# Fitting a helical minibinder to a DUF3168 protein

The surface this binder covers is a stretch of β-sheet bordered by loops, on a DUF3168 domain-containing protein from a Candidatus Saccharibacteria bacterium.

Target sequence: MYQPKEEVYKALKSLGYACQQGSQAIFTKVPVITFWVGSNNPEYNLENQIAKQDIEVVVDIFTNKSTDLSRILSEVEAKMRTINYRLVHSVDVPNPEGTLFHSNCRFSAVKFK

Starting binder, 81 residues: HSEAERARAIKRFLVSRAREALGEVKDPKSIGAYFLRYLIASVGSMSLEEFKMHYRMALNQLKAEGHDSRSDELLAEVDAQ

The target's strands present Trp36, Val58, Asp60, Phe62, His102, Asn104 and Arg106. One loop carries Ser23 and Phe27, while another runs from Val93 to Leu100. The binder meets them with its second and third helices.

All structures and outcomes here come from computer models of the interface, not from measurement. Each design is compared with the baseline, the best one so far. Replacements are always in the binder.

## M57Q

Met57, in helix 3, rests against the target's Phe27. Can polar glutamine stand in for it?

The design ranks about level with the baseline and is set aside. Gln57 lies against the target's Ser23, and the binder's His54 loses its hydrogen bond to Asp60, at no evident net cost.

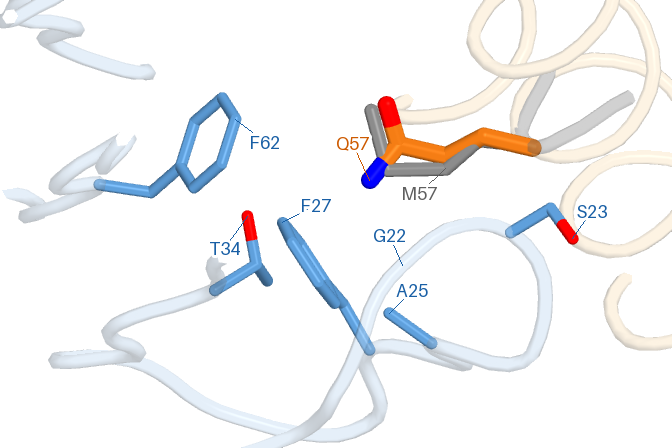
M57Q near the target's Ser23, Phe27 and Phe62, with the old side chain gray, the new one orange and target residues blue. These views use one predicted model apiece and draw its polar contacts as dashes; the text follows the consensus of the predictions, so the two can differ.

## F35Y

Phe35, in helix 2, nestles against the target's Phe27 and Phe62. What does adding a hydroxyl do?

It ranks lower. Tyr35 keeps the same partners, so the cost may come from placing a polar group among hydrophobic rings.

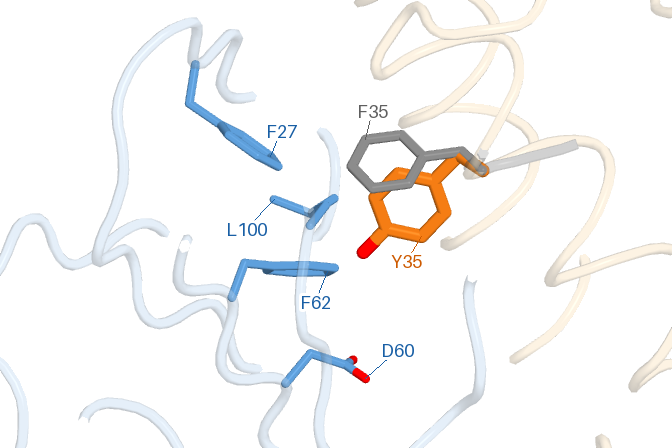
F35Y beside the target's Phe27, Phe62 and Leu100.

## Y38Q

Tyr38, also in helix 2, touches the target's Val93 and His102 and hydrogen-bonds to Asn104. Is glutamine's amide a substitute?

The ranking falls sharply, and the binder can no longer be placed reliably. Glutamine can hydrogen-bond, but probably offers too little nonpolar surface.

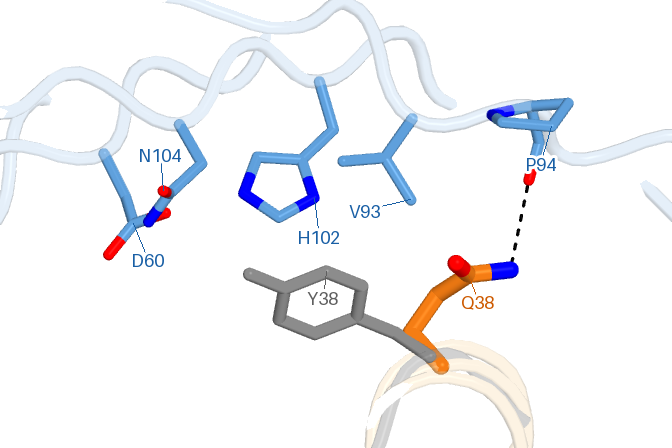
Y38Q with the target's Val93, His102 and Asn104.

## E50K

Glu50, in helix 3, contacts the target's Val58 and forms a salt bridge with Arg106. What if its charge is reversed?

This design ranks lower. Lys50 lies against the target's Trp36, and the hydrogen bonds from the binder's His54 and Asn60 disappear. Repulsion from Arg106 is a plausible cause.

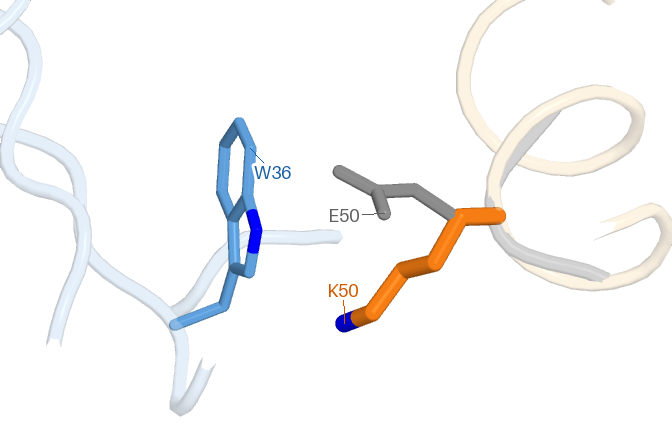
E50K near the target's Trp36, with the old binder laid onto the new pose.

## K29E

Lys29, in a binder loop, only grazes the target's Glu97. Does reversing the charge matter here?

The ranking hardly moves, and the baseline stays. Glu29 is just as loosely engaged, which suggests that solvent screens either charge.

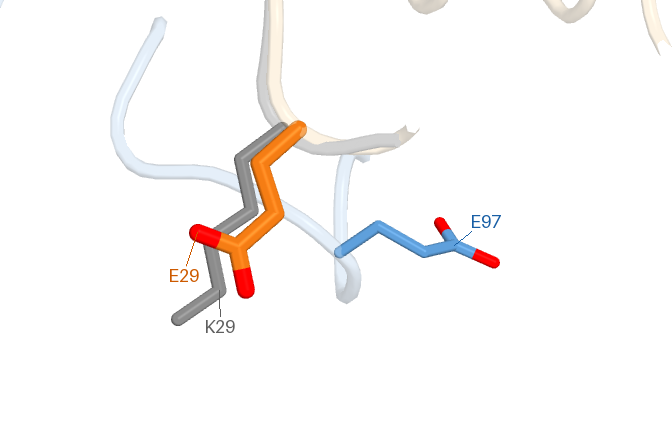
K29E near the target's Glu97.

## E50W

Tryptophan now replaces Glu50, the partner of the target's Val58 and Arg106. How does a large ring compare with a salt bridge?

It ranks below the baseline. Trp50 packs against Trp36 and Val58 but forms no salt bridge with Arg106. Together with the lysine result, this points to the value of a negative charge.

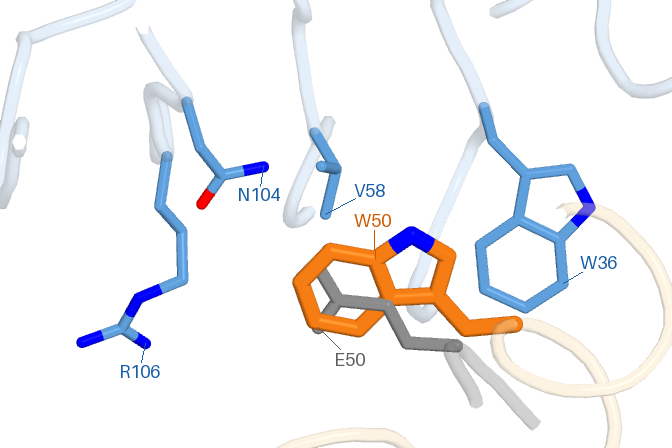
E50W among the target's Trp36, Val58 and Arg106.

## Y38R

Arginine is long and ends in a flat, charged group. Can it take Tyr38's place by the target's Val93, His102 and Asn104?

The design ranks lower, and its position on the target is uncertain. A charge probably suits the neighborhood of Val93 poorly.

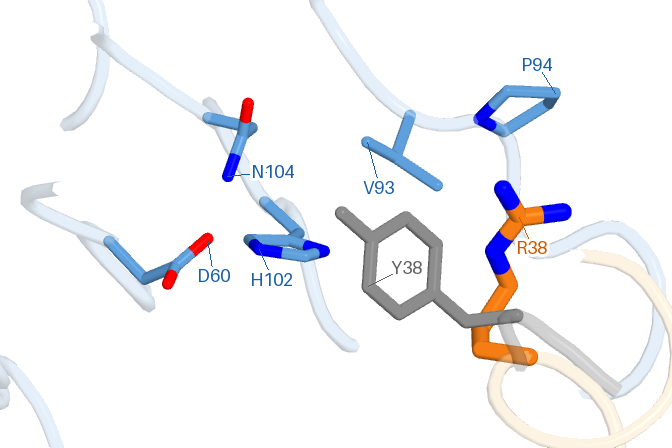
Y38R with the target's Asp60, Val93 and His102.

## E3A

Glu3, in helix 1, has no consistent contact with the target. What follows from trimming it to alanine?

The ranking is essentially unchanged, so Glu3 stays. Ala3 has no steady partner either. A salt bridge appears between the binder's Arg37 and the target's Glu97, with no clear link to the replacement.

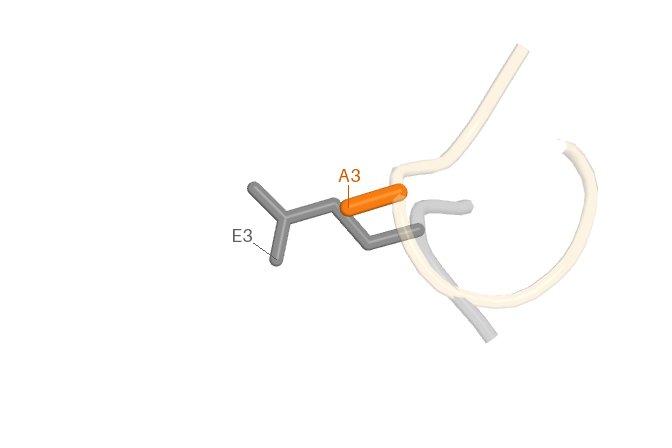
E3A, with no target residue close enough to draw.

## Y38M

Methionine is nonpolar and flexible. How does it fare in place of Tyr38, against the target's Val93, His102 and Asn104?

It ranks about even, and the baseline stands. Met38 keeps only Val93, while the binder's Ile31 and Phe35 shift from the target's Phe27 to Ile26. Since glutamine and arginine both rank lower, nonpolar bulk seems to matter more than the hydrogen bond.

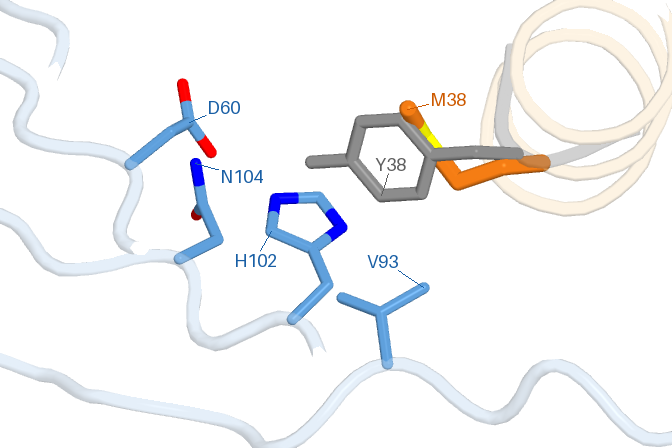
Y38M beside the target's Val93, His102 and Asn104.

## Y34F

Tyr34, in helix 2, lies against the target's Asn95, Leu100 and His102, and hydrogen-bonds to that histidine. What happens without its hydroxyl?

The design ranks lower. Phe34 keeps those neighbors and adds Phe62 and Val93, but the extra packing apparently cannot repay the lost hydrogen bond.

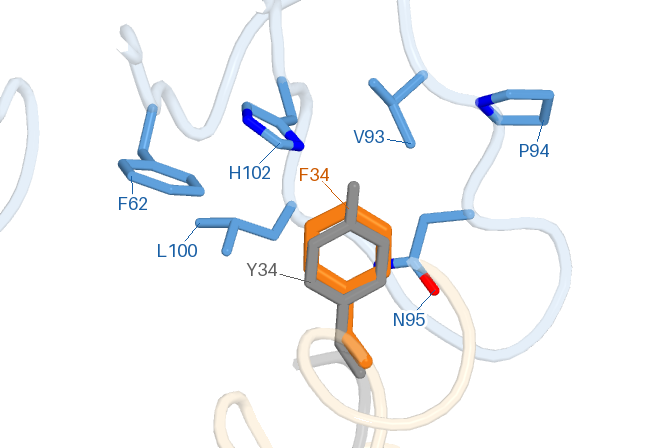
Y34F among the target's Phe62, Val93, Asn95, Leu100 and His102.

## R56S

Arg56, in helix 3, leans on the target's Ser23. What does a much shorter side chain do?

This design ranks higher and becomes the baseline. Ser56 scarcely reaches Ser23. Elsewhere, the binder's Tyr34 gains contact with Val93, Tyr38 loses its bond to Asn104, and Ala64 leaves Ile26. These shifts do not clearly explain the gain.

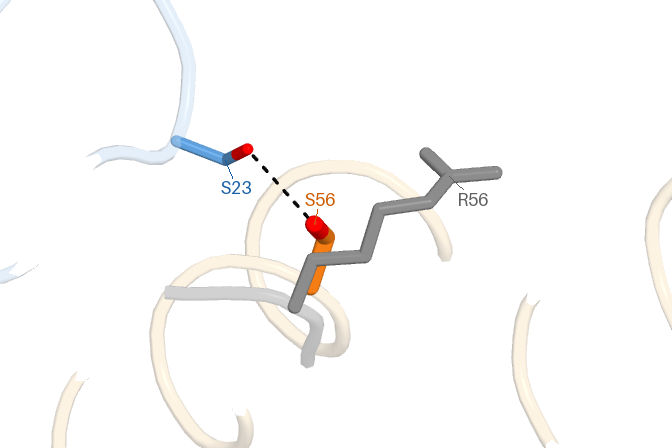
R56S next to the target's Ser23.

## M57Q alongside Ser56

In this baseline, Met57 rests on the target's Ser23. How does glutamine compare now?

This time it ranks lower. Gln57 still touches Ser23, and the binder's His54 again loses its bond to Asp60. The same replacement is neutral in the starting binder, so its effect appears to depend on its surroundings.

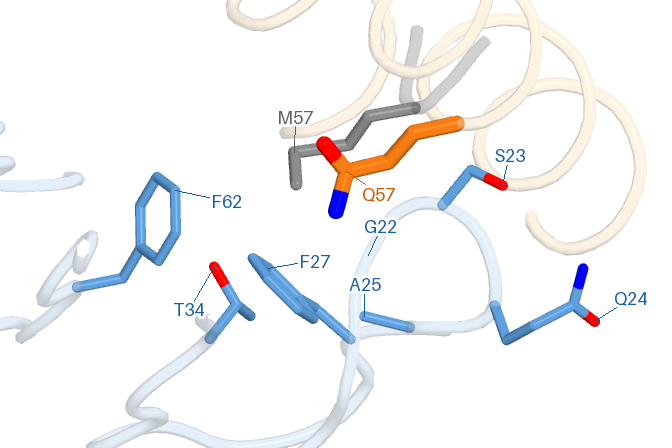
M57Q near the target's Ser23, Phe27 and Phe62.

## M57A

Alanine removes most of the Met57 side chain that meets the target's Ser23. What does that change?

The ranking drops. Ala57 still reaches Ser23, but the binder's His54 and Asn60 lose their hydrogen bonds and Tyr34 leaves Val93. Methionine's long, nonpolar side chain may help seat the helix in this baseline.

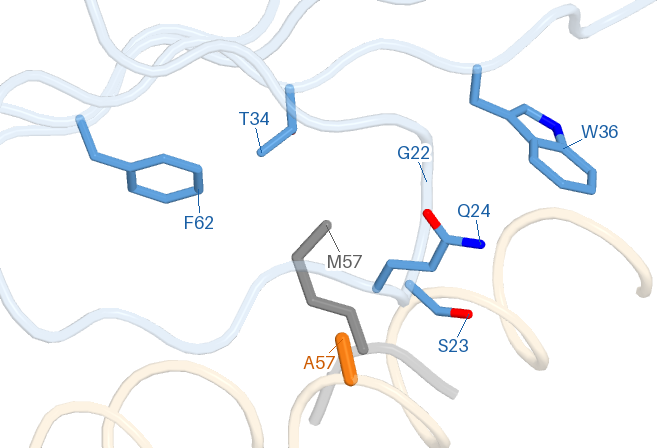
M57A with the target's Ser23, Trp36 and Phe62.

## K29I

Isoleucine puts a branched, nonpolar side chain where Lys29 brushes the target's Glu97. How does the loop respond?

The design ranks far lower. Ile29 remains marginal, and the binder's Ala64 regains Ile26, so contacts do not account for the drop. The loop may prefer a polar residue, given that glutamate is tolerated.

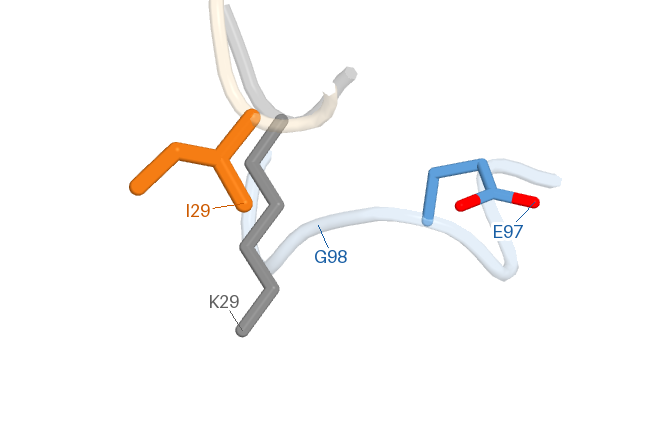
K29I near the target's Glu97 and Gly98.

## H54Y

His54, in helix 3, hydrogen-bonds to the target's Asp60. What does tyrosine make of this spot?

It ranks higher, and Tyr54 joins Ser56 in the baseline. The tyrosine hydrogen-bonds to the target's Trp36, Asp60 and Asn104 and packs against Trp36 and Asp60. Its longer reach into this partly polar patch likely outweighs the loss of Tyr34's contact with Val93 and Met57's with Ser23.

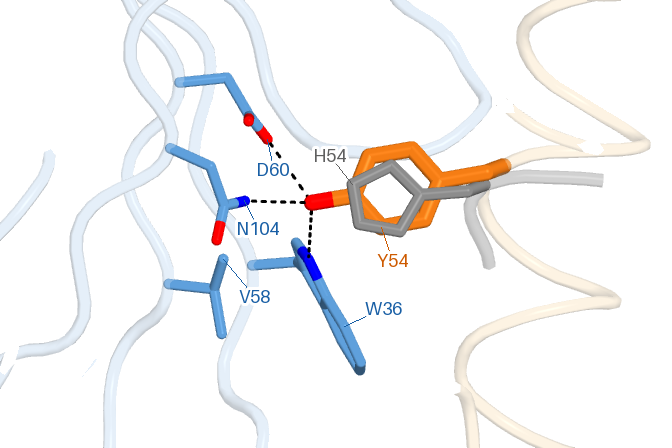
H54Y among the target's Trp36, Asp60 and Asn104.

## Q61P

Gln61, in helix 3, hydrogen-bonds to the backbone of the target's Phe27. What does rigid proline do here?

The design ranks higher and is carried forward. Pro61 packs against Phe27, the binder's Met57 settles onto Phe27 and Phe62, and Tyr34 regains Val93, although Asn60 loses its bond to Ser23. Proline often disrupts helices, but here a closer hydrophobic fit seems to prevail.

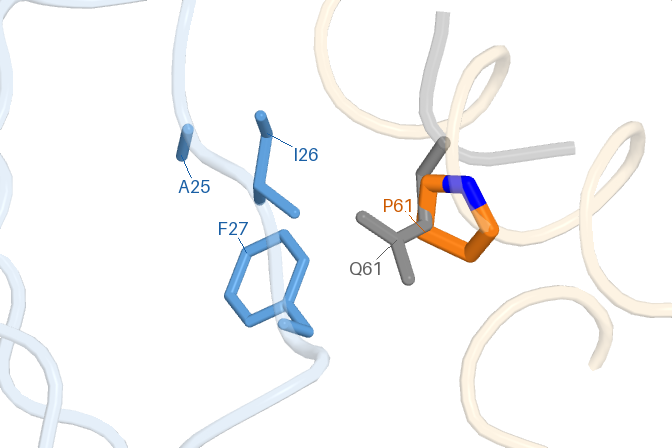
Q61P beside the target's Ala25, Ile26 and Phe27.

## Y34S

Tyr34 now touches the target's Val93, Asn95, Leu100 and His102, and still hydrogen-bonds to His102. Can serine, with a hydroxyl but no ring, do the same job?

The design ranks far lower, with no dependable placement on the target. Serine is probably too short to fill the space or reach His102. Taken with the phenylalanine result, this suggests that both ring and hydroxyl matter.

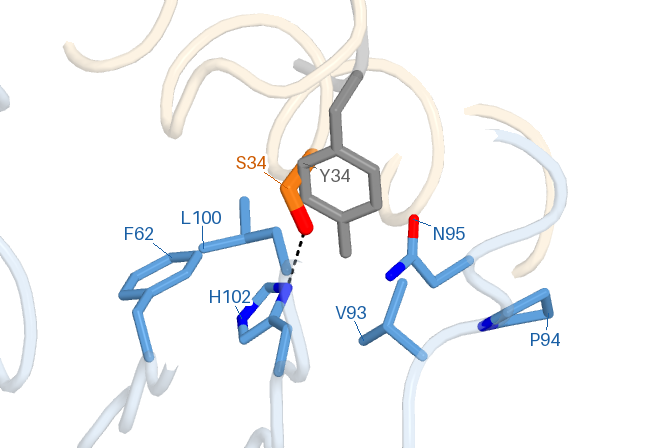
Y34S with the target's Val93, Asn95, Leu100 and His102.

## S56R

Ser56 makes only glancing contact with the target's Ser23. What does restoring arginine do with Tyr54 and Pro61 present?

It ranks higher and becomes the baseline. Arg56 also just skims Ser23, but the binder's Asn60 recovers its hydrogen bond to that residue's backbone, which may contribute. Since the opposite replacement also ranks higher in its own setting, the preferred residue appears to depend on context.

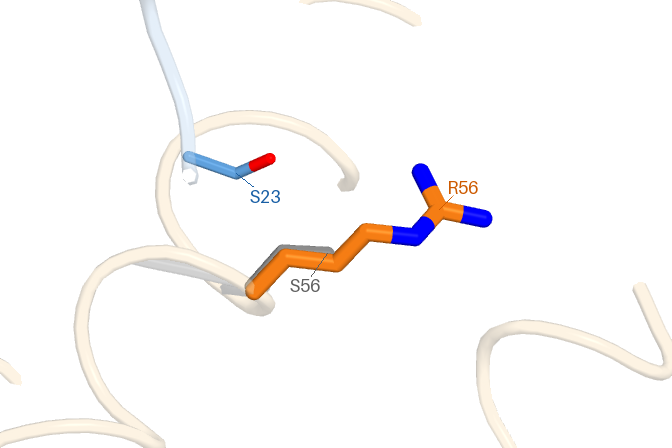
S56R next to the target's Ser23.

## What the target asks of a binder

The best design differs from the start only by H54Y and Q61P. It ranks far higher, and its interface is predicted with confidence.

Final sequence: HSEAERARAIKRFLVSRAREALGEVKDPKSIGAYFLRYLIASVGSMSLEEFKMYYRMALNPLKAEGHDSRSDELLAEVDAQ

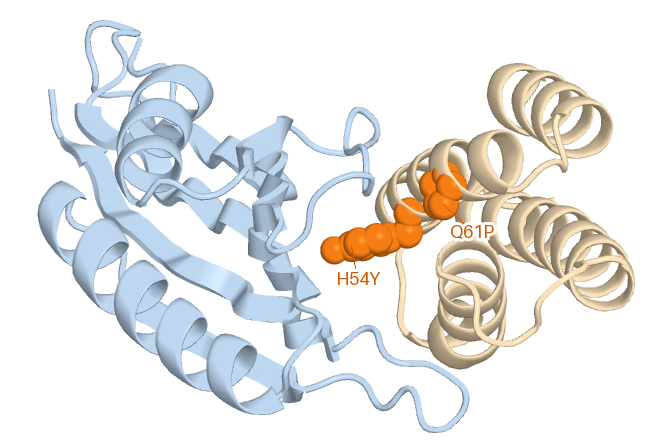
The whole final complex, with the target pale blue, the binder pale orange and the side chains that differ from the start as orange spheres.

On the binder's helix 2, the predictions favor tyrosine at 34, bonded to the target's His102, phenylalanine at 35 against Phe27 and Phe62, and tyrosine or methionine at 38 beside Val93. On helix 3, they favor glutamate at 50 opposite the target's Arg106, tyrosine at 54 reaching Trp36, Asp60 and Asn104, and methionine at 57 and proline at 61 against Phe27. Position 56 shows no fixed preference.

The predictions argue against removing Tyr34's ring or hydroxyl, adding a hydroxyl at 35, placing glutamine or arginine at 38, giving up the negative charge at 50, shrinking Met57, or putting isoleucine in the binder's loop at 29.